Interviewer: The starting design is an antibody Fv against thioredoxin from Thermodesulfobacteriota, numbered sequentially along each chain.

Target: MLRSGSTATVVELDDRKFDQVVGHSSLPVLVDFYSPTCGPCRMMAPVIENLARAYAGRAVIAKLDTSRHQMTAARFQIRGVPTLLFFKNNKLVDQVVGAVPQPEIEQRLNVLLS

Starting design: VH: QVQLQESGPGLVKPSETLSLTCTVSGGSITARNVFWGWIRQPPGKGLEWIGSILNGELKSYNPSLKSRVTISVDTSKNQFSLKMNSMTAADTAVYYCARSREEEEGPGGEKEPVNFDYWGQGTLVTVSS VL: QSALTQPPSVSGAPGQRVAISCTGSSANIGARNYVHWYQQLPRTAPKLLIYGNNKRPSGVPDRFSGSQSGTSASLVITGLQPEDEADYFCQSSGGSGFYLVFGTGTKVTVL

Here is the predicted structure of the unmutated complex.
Amino acid sequence: MLRSGSTATVVELDDRKFDQVVGHSSLPVLVDFYSPTCGPCRMMAPVIENLARAYAGRAVIAKLDTSRHQMTAARFQIRGVPTLLFFKNNKLVDQVVGAVPQPEIEQRLNVLLS
Amino acid sequence: QVQLQESGPGLVKPSETLSLTCTVSGGSITARNVFWGWIRQPPGKGLEWIGSILNGELKSYNPSLKSRVTISVDTSKNQFSLKMNSMTAADTAVYYCARSREEEEGPGGEKEPVNFDYWGQGTLVTVSS
Amino acid sequence: QSALTQPPSVSGAPGQRVAISCTGSSANIGARNYVHWYQQLPRTAPKLLIYGNNKRPSGVPDRFSGSQSGTSASLVITGLQPEDEADYFCQSSGGSGFYLVFGTGTKVTVL
């Protein structure tokens, strides 16, 4: 079992696990809302993997397939993919809509580490 | 109307580097959720995807060509370029640059993955030996 | 990744129906990846003909239709016309990650 925020791998979420991972994390959580057939999402996948390695122990890097887990996508009013949601202390604190370069994501994560 | 035009040498010697540029007009190379790609076609043969760039920065390459291909962007000239090292006769082809449709997606819906609806005229590159 | 397989040629008389198959695998078309189709007239660049399996861009006649099932896709031309004589290519995405794959191409001959 992977511990939230303690691994170098991306945590795959579903409608059932979302609140447990995001709500129980003492670390900031980044969630990549994606679809497996989305071209921009596919280009972002290596970036998300890199972030999981770079932020192991400092942030939880997770993803959720919106084509399979529509309740969580609806709850956060996800209008398109990819969408990155940033959580701290079980609160949504930042959002990026669309694919962006890794440094832009890191800048936002780093703000949450302080 | 978005228009694309390839430019570069039509003749390359074996082992040398091909350098092609695609000049884009009627739209921005950094347009959100738009892929810009290079595709080639050997004479009388099919199409082969070389690589693509998204949002002017995120890149992906055909694994069979990745070791010798670089795609770059010059946003000030609204251009993207292809460099391909170690050219051989097998690389003789018409080279096209292309732009995708903007991706449309609902939050839980299926995407219509990358398709290319704007193409340059193509430029023939011959590798002479 | 291998190219998607298409018949090398098909032919039909004016007014007839022709179909072009595009055969892939579980790693591409069978992995829920959409199929797109391009028409390439002699000495011209390819033109997008069908996208998202079955959608037509503006300006493409409704005699062109596409479908997808399992690991394969099909382009159908009804009411075949002389100007439909061209090469036709399917295109999809490969398995995981970002990778685009074209079909081997089909020449349509109008008799």

How does it sit?

Designer: Every structure and outcome here is computed, not measured. Heavy-chain F35 and L54 and light-chain F98 gather around target M43 and its helix. Light-chain loops hydrogen-bond to target R42, while heavy-chain CDR-H3 reaches target T37, I78 and R79.

Interviewer: Is predicted binding up, down or flat after light-chain R32E?

Designer: Up, making this the best design so far. The arginine sat near target R68, so reversing its charge probably relieves repulsion. The glutamate rests against target P36, and its backbone hydrogen-bonds to R42.

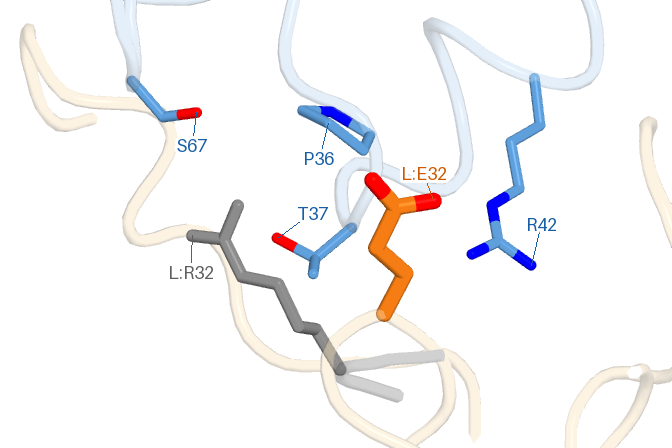
Light-chain R32E, old side chain gray and new orange, with target P36, T37 and R42 in blue. These views use one predicted model apiece and draw its polar contacts as dashes; a bond that most other predictions lack is treated as absent in the text.

Interviewer: Better, worse or a tie for heavy-chain L54V with light-chain A31S?

Designer: Far worse in the prediction, with no reliable pose. Heavy-chain L54 covered target P40 and M43, while light-chain A31 only grazed T37. Valine may be too short, though neither substitution is tested alone.

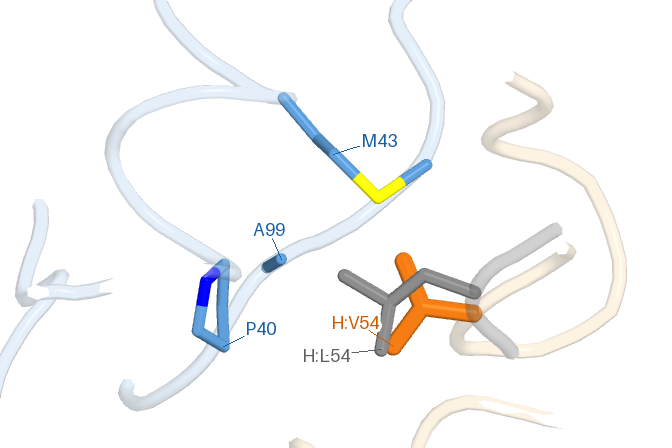
Heavy-chain L54V with target P40, M43 and A99.

Interviewer: With light-chain A31P/G97Y, does the modelled hold change?

Designer: Yes, it improves, and both carry forward. Proline, like alanine, hardly meets target T37. Where glycine only brushed target R42, tyrosine lies against A45, P46 and E49 and hydrogen-bonds to E49. That added surface is the likelier contributor.

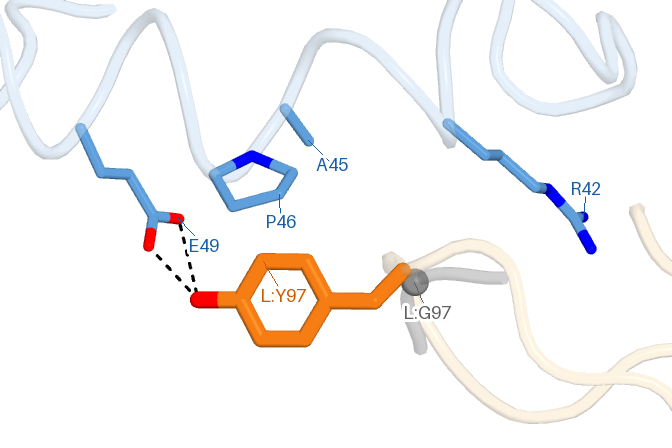
Light-chain G97Y with target A45, P46 and E49.

Interviewer: Which way does predicted affinity move with heavy-chain S52K and light-chain E32D?

Designer: Sharply downward, leaving no dependable pose. Lysine may crowd target M43, which serine just skimmed, or the shorter aspartate may lose glutamate's packing on target P36.

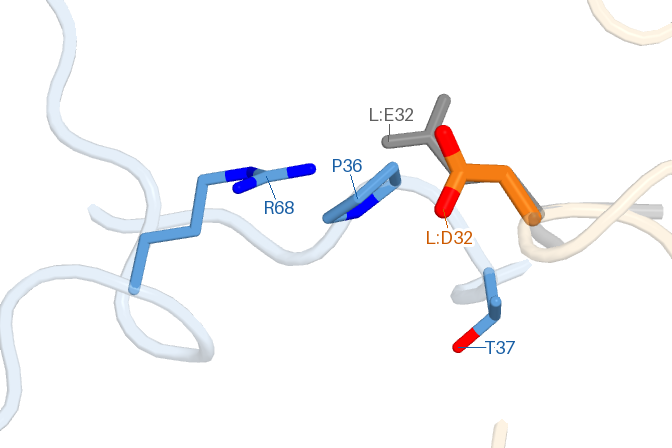
Light-chain E32D, overlaid on the earlier pose, with target P36, T37 and R68.

Interviewer: Does heavy-chain E112D with light-chain S96K match, exceed or fall short of the best design so far?

Designer: It exceeds it in predicted binding, and both stay. Contacts don't clearly explain why: heavy-chain 112 still only grazes target T37, and light-chain 96 target R42 and A45. Elsewhere, heavy-chain N55 regains a hydrogen bond to target A99, while heavy-chain K111 loses target C38 and V81.

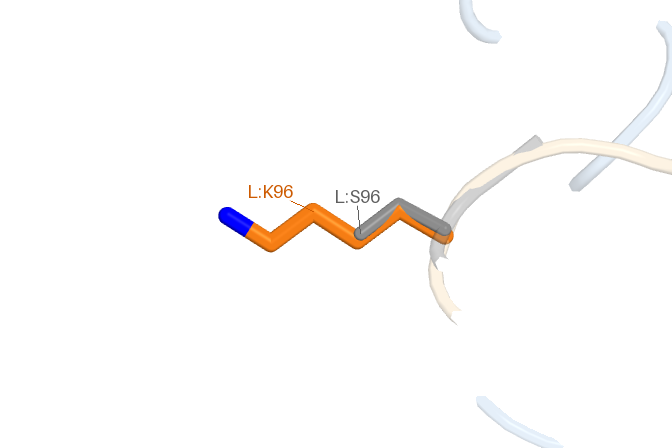
Light-chain S96K, with no target residue near enough to draw.

Interviewer: Good or bad for modelled binding: heavy-chain G109R with light-chain P31G?

Designer: Neither, so they aren't kept. Heavy-chain 109 trades a faint touch on target V81 for faint ones on S35 and S67, and light-chain 31 drifts from target T37. Both seem peripheral.

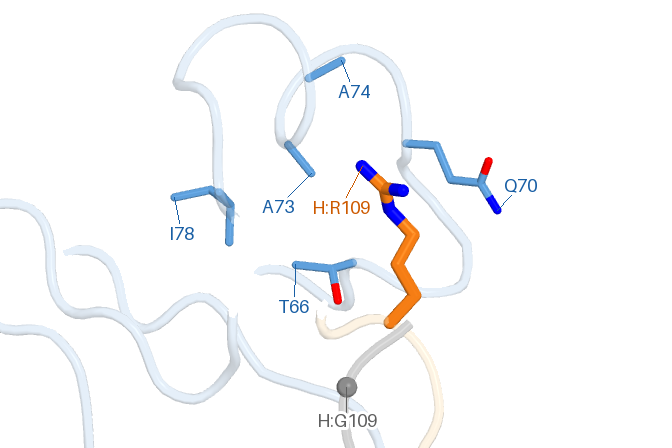
Heavy-chain G109R, the old binder overlaid on the new pose, with target T66, Q70 and I78.

Interviewer: Up, down or flat after heavy-chain K111H with light-chain S93E?

Designer: Predicted binding is flat, so neither stays. Histidine adds contacts with target C38 and V81, and glutamate replaces serine's hydrogen bond to target R42 with a salt bridge. Light-chain N33 loses its bond to that arginine, perhaps offsetting the gains.

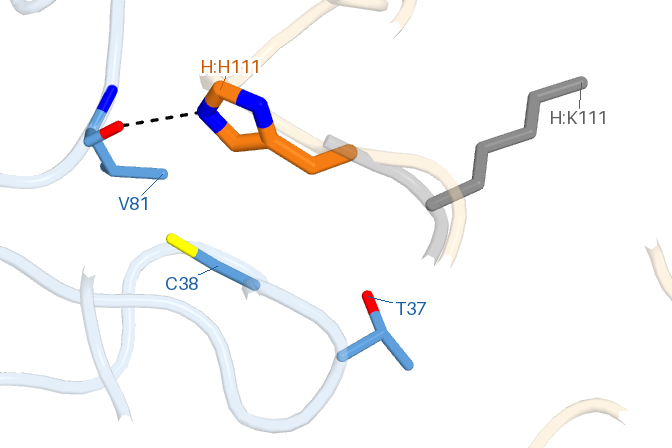
Heavy-chain K111H with target T37, C38 and V81.

Interviewer: How would you tag heavy-chain I53T with light-chain S93N?

Designer: A predicted tie, and neither is adopted. Threonine gives up a marginal touch on target M43. Asparagine leans on target R42 without serine's hydrogen bond, suggesting that bond is replaceable.

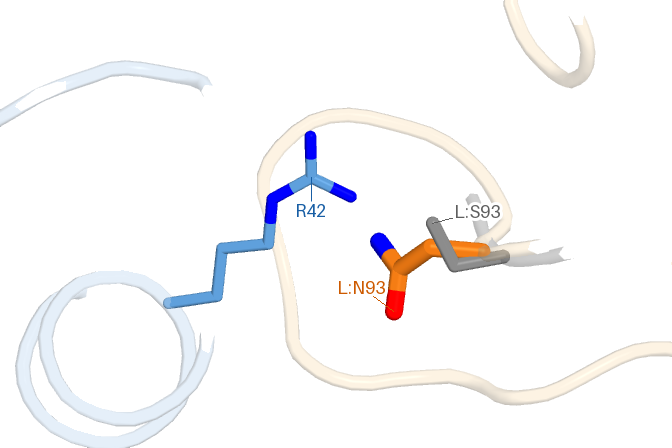
Light-chain S93N with target R42.

Interviewer: If we swap back to serine with light-chain K96S, is the hold any different?

Designer: Yes, the modelled hold weakens. This step isolates the lysine as useful, although both residues only skim target R42 and A45. The backbones of light-chain G94 and G95 lose hydrogen bonds to target R42, so lysine may help position the loop.

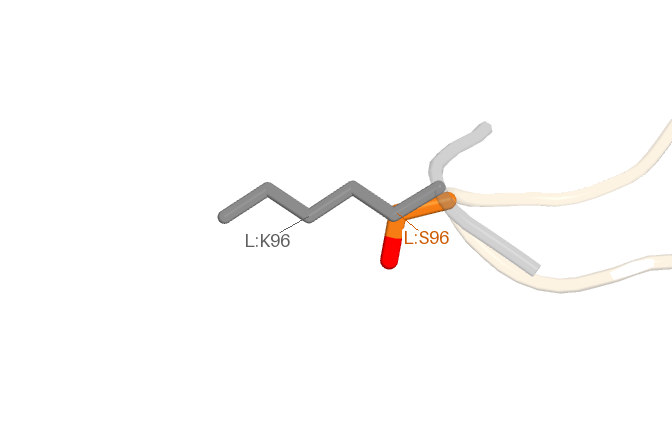
Light-chain K96S, with no target residue within drawing range.

Interviewer: Where does expected affinity go with heavy-chain L58I and light-chain Y97R?

Designer: Far downward. Isoleucine keeps target A99 and V100 and adds M43. Arginine forms a salt bridge with target E49 but, of tyrosine's packing, keeps only P46. Charge pairing may be a poor replacement for the ring's broad contact.

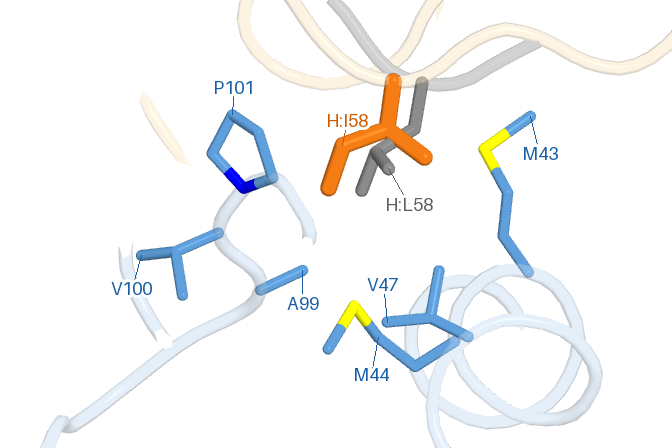
Heavy-chain L58I with target M43, A99 and V100.

Interviewer: Does heavy-chain D112E with light-chain Y97K retain, exceed or fall short of the current predicted binding?

Designer: It falls far short. Heavy-chain 112 remains marginal at target T37, but lysine abandons tyrosine's patch on target A45, P46 and E49. That again suggests the ring matters, without isolating it.

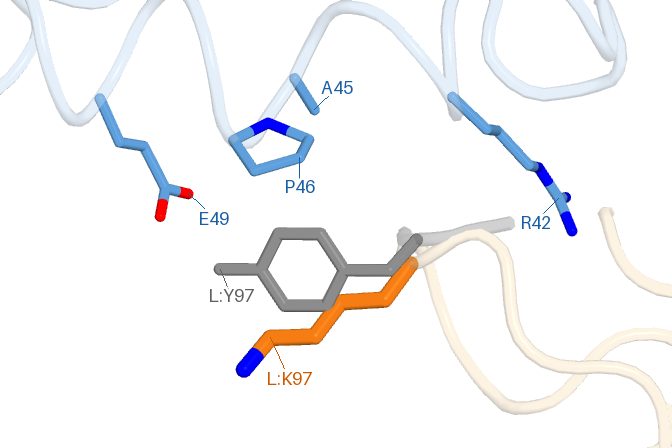
Light-chain Y97K with target R42, A45, P46 and E49.

Interviewer: Is heavy-chain F35N with light-chain K96S good or bad?

Designer: Very bad for predicted binding, and no trustworthy pose emerges. The serine already hurts alone. Small, polar asparagine probably adds to the damage by removing the ring that covered target G39, P40 and M43.

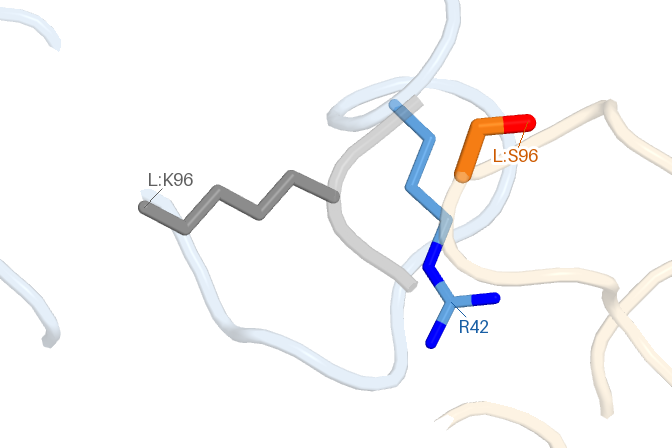
Light-chain K96S, overlaid on the earlier pose, with target R42.

Interviewer: Is computed binding up, down or flat with heavy-chain F35Y/D112R?

Designer: Down, by a lot. Tyrosine keeps target P40 and M43 but loses G39, and heavy-chain N55 loses its bond to target A99. Arginine gains target C38 and V81. The added hydroxyl may fit poorly, but either substitution could be responsible.

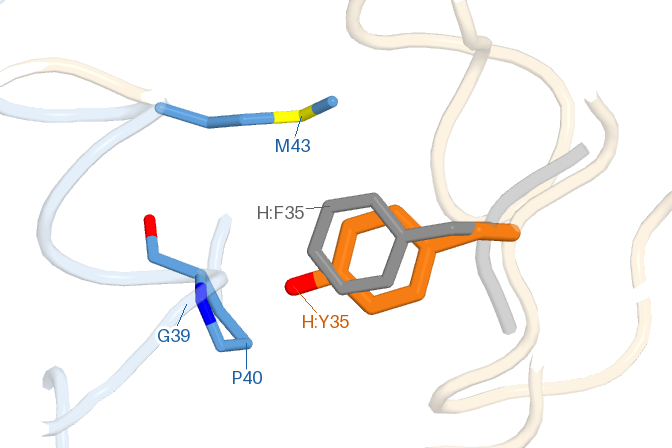
Heavy-chain F35Y with target G39, P40 and M43.

Interviewer: Better, worse or a tie for heavy-chain L58I/K111Y?

Designer: Predicted worse, although isoleucine adds target M43 and tyrosine settles on V81, where lysine only brushed T37. The contacts don't explain it. Both steps containing L58I lose ground, which casts suspicion on it.

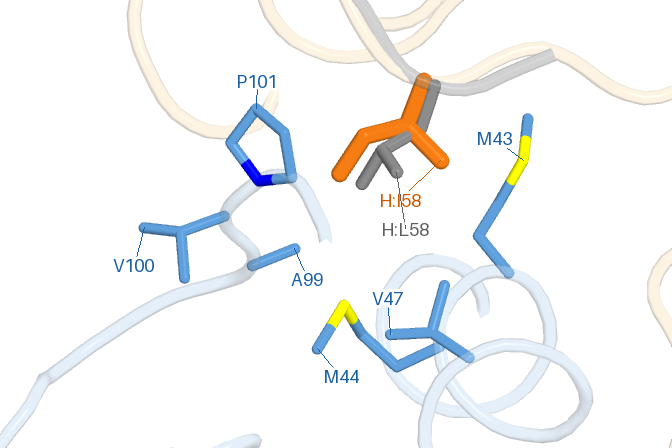
Heavy-chain L58I with target M43, A99 and V100.

Interviewer: Does heavy-chain E110W alter the modelled hold?

Designer: Not really, so glutamate stays. A backbone hydrogen bond to target T37 gives way to packing on T66 and V81, apparently an even trade.

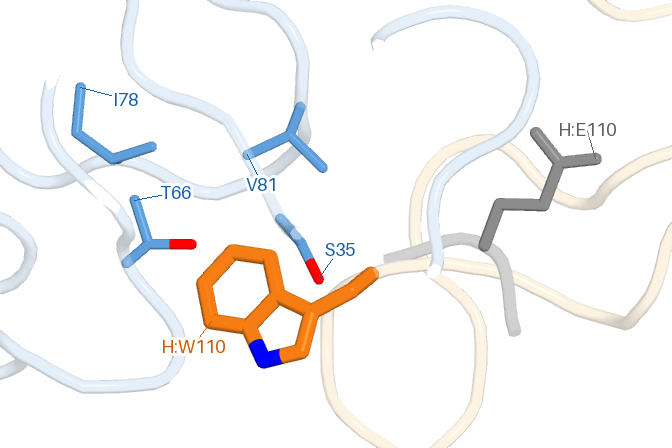
Heavy-chain E110W, the old binder overlaid on the new pose, with target T66 and V81.

Interviewer: Which way does predicted affinity move with heavy-chain E103R and light-chain F98Y?

Designer: Upward, and both are kept. Heavy-chain 103 has no stable target contact before or after, and tyrosine covers target G39, R42 and M43 as phenylalanine did. The benefit may be indirect: heavy-chain E104 gains hydrogen bonds to target S35 and T37 and packing on C38.

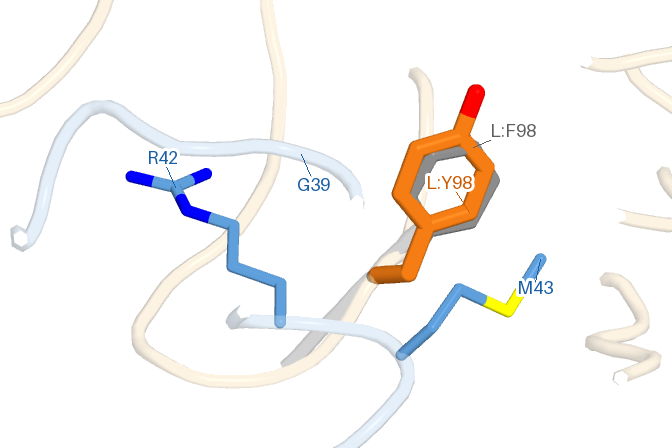
Light-chain F98Y with target G39, R42 and M43.

Interviewer: Which design is best overall?

Designer: That one, predicted to bind far better than the start, with a confidently modelled interface. It carries heavy-chain E103R/E112D and light-chain A31P/R32E/S96K/G97Y/F98Y.

Final design: VH: QVQLQESGPGLVKPSETLSLTCTVSGGSITARNVFWGWIRQPPGKGLEWIGSILNGELKSYNPSLKSRVTISVDTSKNQFSLKMNSMTAADTAVYYCARSREREEGPGGEKDPVNFDYWGQGTLVTVSS VL: QSALTQPPSVSGAPGQRVAISCTGSSANIGPENYVHWYQQLPRTAPKLLIYGNNKRPSGVPDRFSGSQSGTSASLVITGLQPEDEADYFCQSSGGKYYYLVFGTGTKVTVL

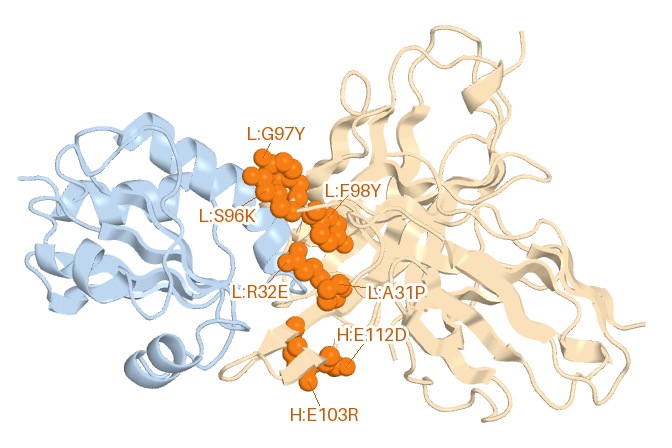
The final complex, target pale blue and binder pale orange, with changed side chains as orange spheres.

Interviewer: What does this target want from a binder?

Designer: The predictions favor hydrophobic cover around target G39, P40 and M43, from heavy-chain F35 and L54 and an aromatic at light-chain 98, with heavy-chain L58 against target A99 and V100. They favor hydrogen-bond partners for target R42, and heavy-chain E104 beside target S35 and T37. On the light chain, they prefer glutamate at 32, tyrosine at 97 across target A45, P46 and E49, and lysine at 96, which ends up in a salt bridge with that E49.

They argue against arginine near target R68. Less certainly, since the substitutions came in pairs, they discourage basic residues at light-chain 97, a long charged side chain at heavy-chain 52, and reshaping heavy-chain 35, 54 or 58. Extra CDR-H3 contacts alone don't guarantee better predicted binding.